The target is an acyl-CoA thioester hydrolase from Bacteroidota.

Target sequence: MNKELQSLHTVRFSDCDLFGHLNNARYLDYFLNAREDHLRNHYEMDLSTYYQQGVGWVVGSHEINYIKPAKYNEQICIKSSLIKASEQYLLVELQMLDAGQSAIKAVMWTRFIPVDVKTGRRANHSTSFMEFAKSIELENTFADGTIKERIVRLLTERKISLNA

Starting minibinder sequence: NTYIYIKIDLKTGKITVKAVDDDDDDYEPDEPERVVERRGDIISIYIIIRPDATPEEIAEAFRRAGERALELANQ

Here is the predicted structure of the unmutated complex.
Amino acid sequence: MNKELQSLHTVRFSDCDLFGHLNNARYLDYFLNAREDHLRNHYEMDLSTYYQQGVGWVVGSHEINYIKPAKYNEQICIKSSLIKASEQYLLVELQMLDAGQSAIKAVMWTRFIPVDVKTGRRANHSTSFMEFAKSIELENTFADGTIKERIVRLLTERKISLNA
Amino acid sequence: NTYIYIKIDLKTGKITVKAVDDDDDDYEPDEPERVVERRGDIISIYIIIRPDATPEEIAEAFRRAGERALELANQ
């Protein structure tokens, strides 16, 4: 199963600041909307179906680093991966790159917390959901560290590879 | 920035070093940044040094990376 999902997007006028750069607050919308589409399109995972079954997810935290601006009308690529799954949360890595994937523009880690829709209280993932989550979880060595450490590794590997 | 990758193979003692200067980078670290990790018998060191880093900052980054690599080697 493909565990590194991606899609192309165009930076819209209404999402930009006076300098024609994607507003820092709008990155979250681009990322989260892309992740929902990735799940639906590649895993047939529809969040509304889980909601009807009484399970939802809320954002527990975002960690985002802005590396290179995205510009008005630029086509950009968003990549997403589940980098850690547990009964208590999901950790998702999202990357924004240029369309050719030659440069990283931003990296975000988002922690999603399962909740019982009926009570609004925090819940654990079911056994069957955990089997699914582990099946799409990207094998990696970085999810137990910090996003800053991940970024240093990512940038260094790309620069070395591009000049090798 | 200057991007540095050091690979240490603990089984053979071989060390590989690669470095690239890239002036077109928008990434601007406040100070030299480092990551040291071990996977099996391989220690990998990643360092990013900004163009205006002082000799003291550079030396400290390498010193700390070496100390961390030694800690990982002794696991």
């Amino acid at each position: 199963m493909n565990k590194e999902l991606q899609s192309l997007h165009t930076v819209r006028f209404s999402d930009c600041d006076l300098f024609g750069h994607l507003n820092n607050a709008r990155y979250l919308d681009y990322f989260l909307n892309a992740r929902e589409d990735h799940l639906r399109n590649h895993y047939e995972m529809d969040l509304s179906t889980y909601y009807q079954q009484g399970v939802g997810w809320v954002v527990g935290s975002h960690e985002i680093n802005y590396i290179k601006p995205a510009k008005y009308n630029e086509q950009i690529c968003i990549k997403s991966s589940l980098i850690k799954a547990s009964e208590q949360y999901l950790l998702v890595e999202l990357q924004m790159l240029d369309a050719g994937q030659s440069a990283i523009k931003a990296v975000m880690w988002t922690r999603f917390i399962p909740v019982d829709v009926k009570t609004g209280r925090r819940a654990n993932h079911s056994t069957s959901f955990m089997e699914f989550a582990k099946s799409i979880e990207l094998e990696n060595t970085f999810a137990d560290g910090t996003i800053k450490e991940r970024i240093v590794r990512l940038l260094t590997e790309r620069k070395i590879s591009l000049n090798a | 920035n200057t991007y540095i990758y050091i690979k240490i193979d603990l089984k053979t003692g071989k060390i590989t070093v690669k470095a690239v200067d890239d002036d077109d980078d928008d990434y601007e670290p406040d100070e030299p940044e480092r990551v040291v990790e071990r996977r099996g018998d391989i220690i990998s060191i990643y360092i990013i040094i900004r163009p205006d880093a002082t000799p003291e900052e550079i030396a400290e980054a390498f010193r700390r990376a070496g100390e961390r690599a030694l800690e990982l080697a002794n696991q």

All structures and binding changes here are computed predictions, not laboratory measurements.

## Design 1: E37Y and R39E

Problem: On the binder's third strand, E37 forms a salt bridge with target R153, and R39 rests against target T141. What happens with the mutations E37Y and R39E?

Solution: The modelled interface improves, and this design becomes the incumbent. Y37 lies against target T141, F142 and R153, while E39 hydrogen-bonds to T141 and takes over the bridge to R153. Binder D24 also gains a salt bridge to target K159. Replacing a positive charge with a negative one near R153 plausibly helps, though neither mutation is tested alone.

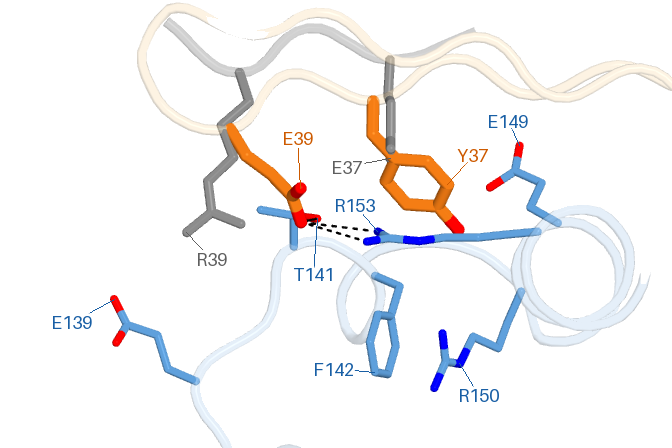
E37Y and R39E, with old side chains in gray, new ones in orange, and target residues including T141, F142 and R153 in blue. In every panel, a dashed line is a polar contact in that particular model; a bond that most other predictions lack is treated as absent in the text.

## Design 2: V35R

Problem: Binder V35, on the same strand, touches E149 and V152 of a target helix. How does V35R fare beside that glutamate?

Solution: It ranks far worse, and the incumbent stays. R35 touches the same two residues without forming a salt bridge. Among other changes, binder Y37 loses target F142 and binder I48 loses target L155. Arginine may be too bulky here, or poorly suited to the nearby positive charges of target K148 and R153.

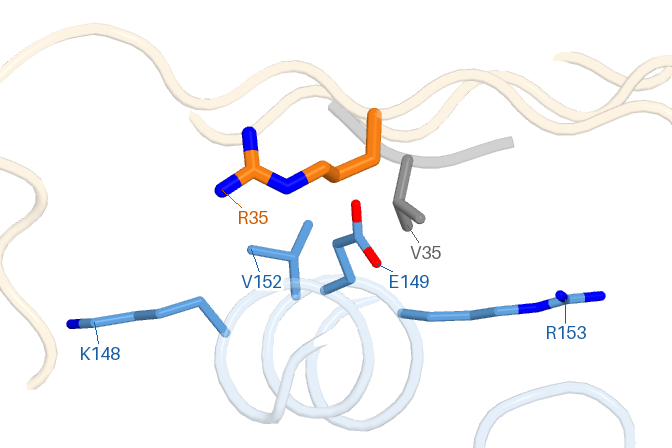
V35R beside target K148, E149, V152 and R153.

## Design 3: D24E

Problem: In a binder loop, D24 pairs with target K159 and makes a backbone hydrogen bond to target K68. What does the extra carbon of D24E do?

Solution: Predicted binding is essentially unchanged, so D24 remains. E24 has no lasting contact with the target, and binder Y46 loses a hydrogen bond to target R153. These interactions apparently count for little.

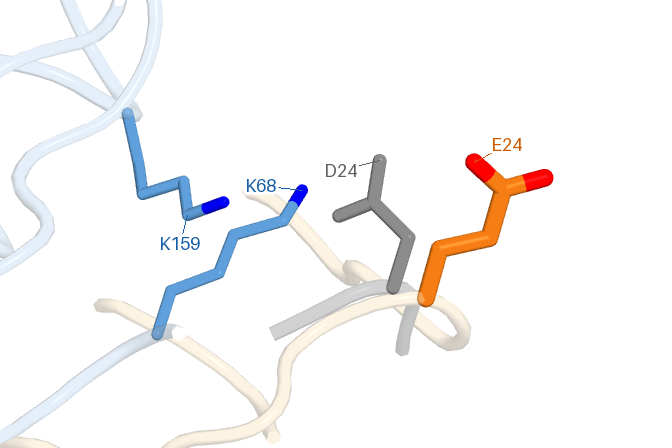
D24E with target K68 and K159.

## Design 4: Y3A and E33Y

Problem: Y3, on the binder's first strand, lies against target L155, T156 and K159. E33, on its third, forms a salt bridge with target K148 and touches V152. What follows from combining Y3A and E33Y?

Solution: The pair is predicted to weaken binding greatly and is discarded. The binder cannot be placed reliably, so no new contacts can be described. Stripping the Y3 ring from the target helix is a plausible cause, but the change at position 33 may also matter.

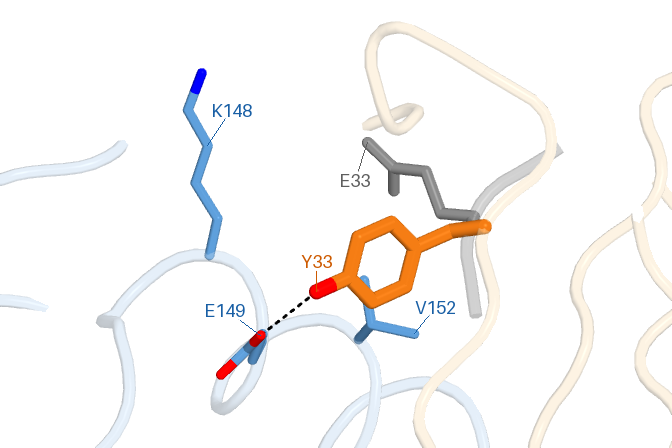
E33Y near target K148, E149 and V152.

## Design 5: Y27F

Problem: Binder loop residue Y27 leans on target L155. Does removing its hydroxyl with Y27F matter?

Solution: The design ranks about level with the incumbent and is not adopted. F27 still meets L155, which suggests that the ring is enough for this hydrophobic contact.

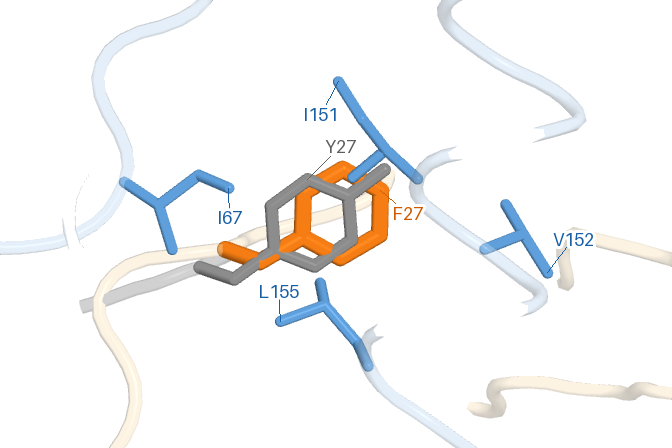
Y27F with target I67, I151, V152 and L155.

## Design 6: R38M and Y46F

Problem: Binder R38, on strand three, only grazes target T141. Binder Y46, on strand four, lies against target R153, T156 and E157, hydrogen-bonding to both charged residues. What do R38M and Y46F do together?

Solution: Expected affinity holds steady, and the incumbent stands. M38 makes no consistent contact, F46 keeps all three neighbours without the hydrogen bonds, and binder D24 loses its salt bridge. The ring at position 46 probably matters more than its hydroxyl.

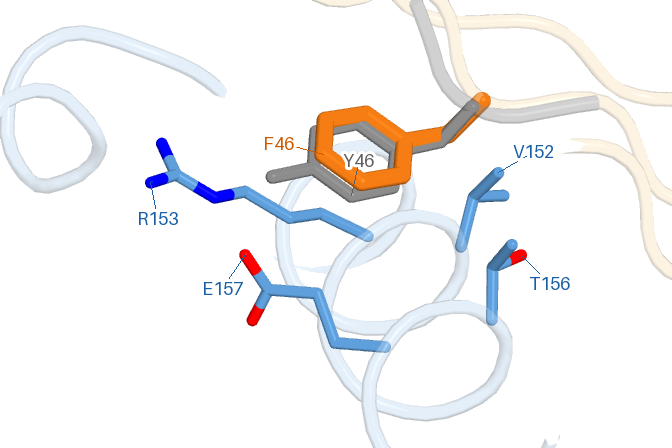
Y46F with target V152, R153, T156 and E157.

## Design 7: I47T

Problem: I47, on the binder's fourth strand, has only a glancing contact with target T156. What comes of the smaller, more polar side chain in I47T?

Solution: The ranking hardly moves, and I47 stays. T47 is just as marginal a neighbour of T156, so this position seems to contribute little to the interface.

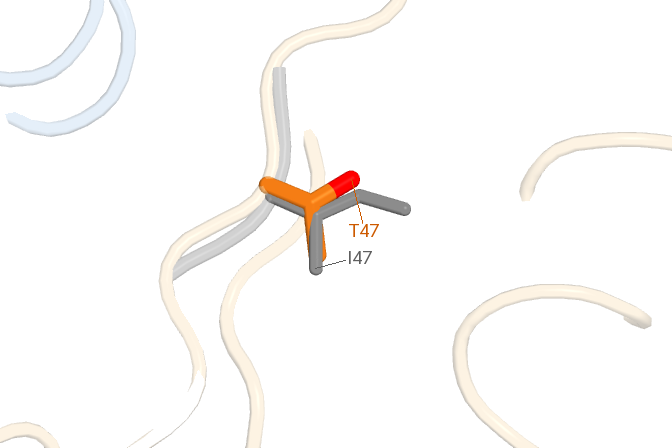
I47T, with no target residue near enough to be drawn.

## Design 8: V20M and D26W

Problem: Binder V20, on strand two, sits against target I160 and N163, while binder loop residue D26 touches target K68. How does the interface respond to the larger side chains of V20M and D26W?

Solution: The modelled interface deteriorates, and both mutations are dropped. M20 meets target K159 and N163 but not I160. W26 spreads over target I67, K68 and P69, while binder D24 loses its bonds to K68 and K159. The cost could lie in the missing hydrophobic contact with I160, a disturbed loop, or both.

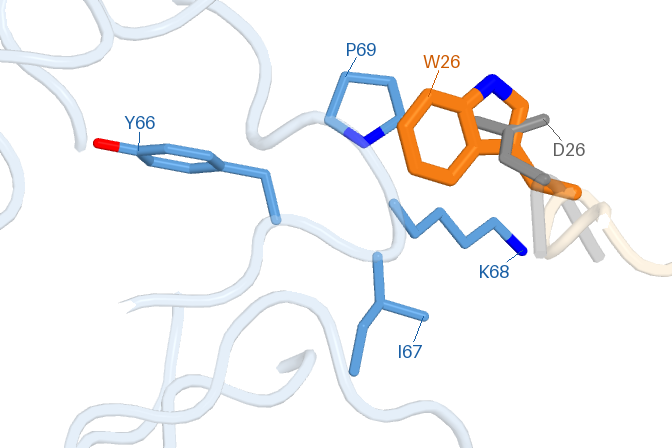
D26W beside target Y66, I67, K68 and P69.

## Design 9: D25E and E33W

Problem: Binder loop residue D25 forms a salt bridge with target K159. Binder E33 forms another with target K148 and touches V152. Where do D25E and E33W leave the design?

Solution: They are expected to reduce affinity and are not kept. E25 merely brushes target I67, W33 rests on target E149 and V152, and binder Y46 loses its hydrogen bond to R153. The tryptophan probably cannot make up for the lost charge pairs, though the mutations' effects cannot be separated.

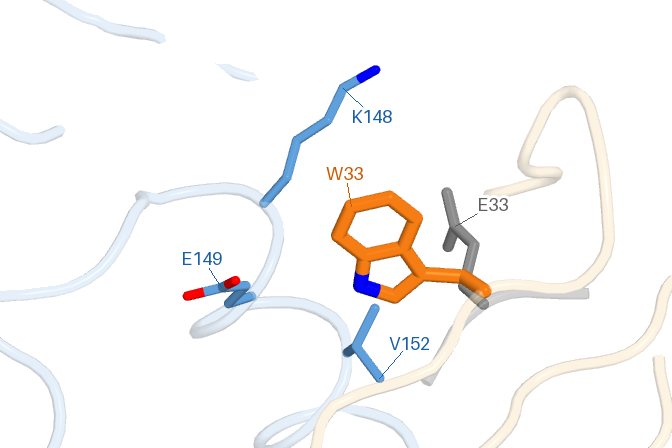
E33W with target K148, E149 and V152.

## Design 10: K18T

Problem: K18, on the binder's second strand, lies against target I160. What does shortening it with K18T change?

Solution: Predicted binding stays much the same, and the incumbent is retained. T18 still reaches I160, so a long, charged side chain appears unnecessary. Binder D24 and D25 lose their bridges to target K159, and D24 its bond to K68, at no evident cost.

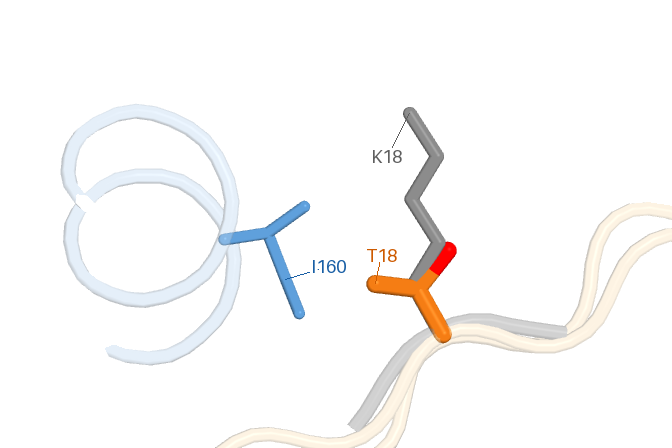
K18T beside target I160.

## Design 11: Y37E and R50P

Problem: Binder Y37 covers target T141, F142 and R153, while binder loop residue R50 has no regular partner on the target. What happens when Y37E restores the original glutamate alongside R50P?

Solution: The result is roughly a tie, so Y37 and R50 stay. E37 hydrogen-bonds to T141 and forms a salt bridge with R153, while P50 makes no lasting contact. Polar interactions may compensate for the missing ring. This hints that R39E matters in design 1, although R50P clouds the comparison.

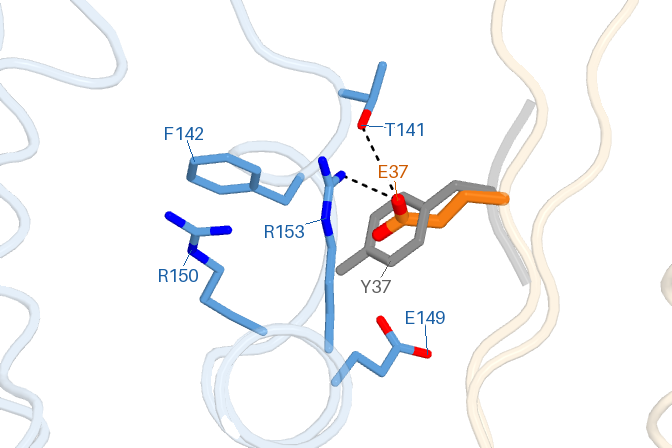
Y37E among target T141, F142, E149, R150 and R153.

## Design 12: A19F

Problem: A19, on the binder's second strand, scarcely reaches target I160. Does adding a ring with A19F make a difference?

Solution: No real change in binding is predicted, and A19 remains. F19 also only skims I160, and binder D24 loses its bonds to the target. The position seems poorly placed to turn extra bulk into contact.

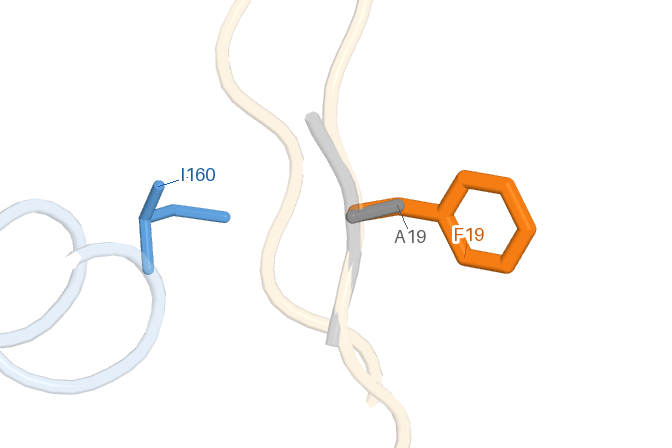
A19F near target I160.

## Design 13: I48L

Problem: I48, on the binder's fourth strand, nestles against target V152 and L155. How does its isomer compare in I48L?

Solution: The mutation is predicted to diminish binding, so isoleucine stays. L48 keeps V152 but loses L155, and binder E33 loses its bridge to target K148. Because size and hydrophobicity are nearly equal, the branching of the side chain is the likely explanation.

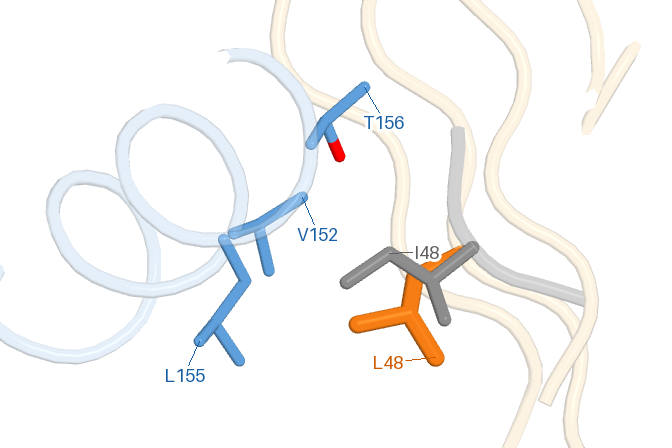
I48L with target V152, L155 and T156.

## Design 14: V20N and D26W

Problem: Binder V20 contacts target I160 and N163, and binder D26 contacts target K68. What if D26W is paired with the polar mutation V20N?

Solution: This design ranks worse and is set aside. N20 hydrogen-bonds to the backbone of target K159 but gives up valine's contacts, and W26 touches target K68 and P69. Binder D24 loses its bond to K68, and binder E33 its bridge to K148. Designs 8 and 14 share both D26W and the loss of I160 from position 20, so either could be responsible.

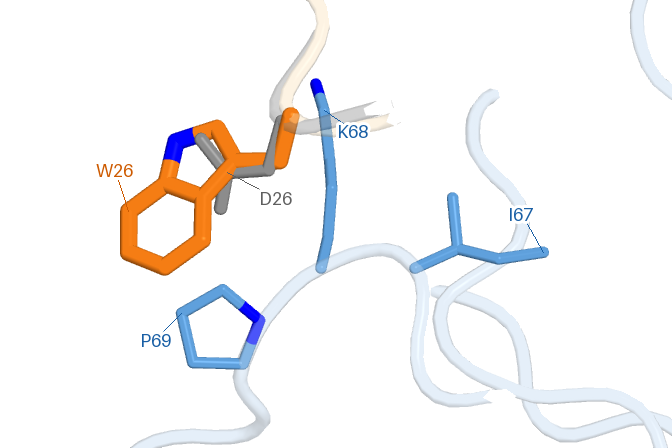
D26W with target I67, K68 and P69.

## Design 15: E28D and V35A

Problem: Binder loop residue E28 has no persistent target contact, while binder V35 sits against target E149 and V152. What results from trimming both with E28D and V35A?

Solution: The pair is predicted to strengthen binding and gives a new incumbent. A35 keeps both neighbours, and D28 still has no steady partner. Binder Y37 gains hydrogen bonds to the backbone of target E149 and R150, and binder D26 gains a salt bridge to target K68 as D24 loses its bond there. Alanine may let the strand settle more snugly on the helix, consistent with the result for arginine, but E28D could also contribute.

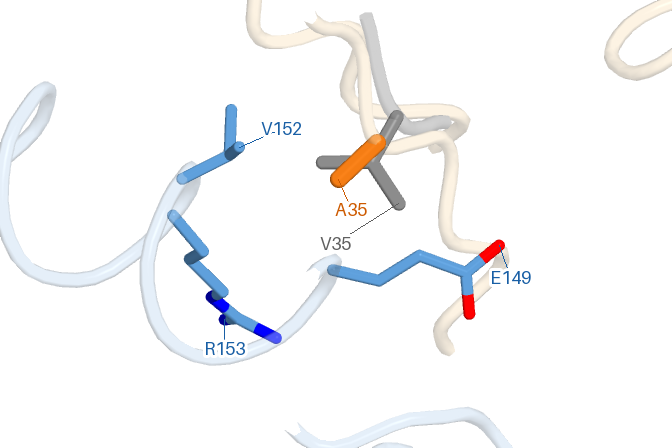
V35A beside target E149, V152 and R153.

## Design 16: P32N

Problem: Binder P32, in the loop just before strand three, makes no sustained contact with the target. What effect does P32N have?

Solution: It is expected to enhance affinity and is carried forward. N32 makes no sustained contact either, so the contacts do not explain the gain. Relaxing proline's backbone constraint is one possibility.

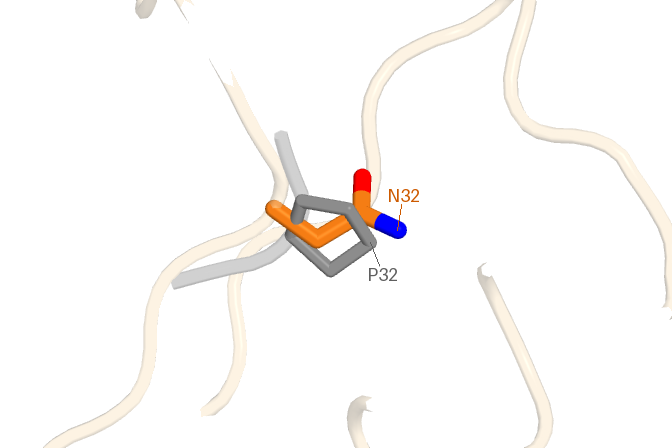
P32N, with no target residue close enough to show.

## The resulting binder

Design 16 is the best overall, carrying E28D, P32N, V35A, E37Y and R39E. It ranks far better than the start, and its interface is predicted with confidence.

Final sequence: NTYIYIKIDLKTGKITVKAVDDDDDDYDPDENERAVYREGDIISIYIIIRPDATPEEIAEAFRRAGERALELANQ

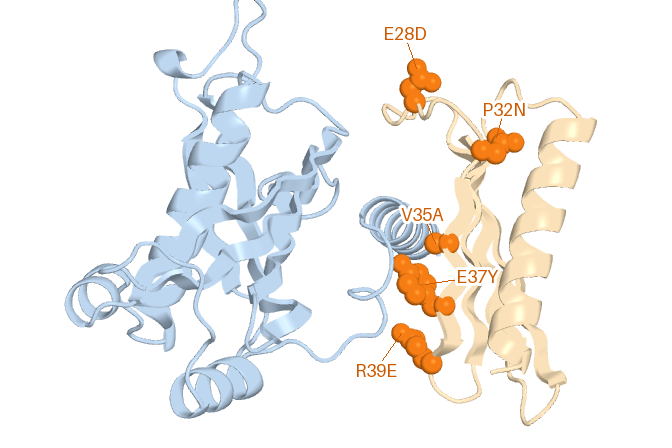
The final complex, with the target pale blue, the binder pale orange, and side chains that differ from the start as orange spheres.

The predictions favor a binder whose strands lie along the target's helical stretch from K148 to N163. Binder Y3, V20, Y46 and I48 cover target V152, L155, T156 and I160. Isoleucine is preferred to leucine at 48, while either tyrosine or phenylalanine serves at 46 and at loop position 27. Tyrosine at 3 and valine at 20 look worth keeping, though that evidence comes from paired mutations.

Along the third strand, the favored pattern is glutamate at 33 for target K148, a small side chain at 35, tyrosine or glutamate at 37, and glutamate at 39 for target R153. Just before it, asparagine outranks proline at 32. The predictions argue against arginine at 35 and, less certainly, against large aromatics in place of the acids at 26 and 33.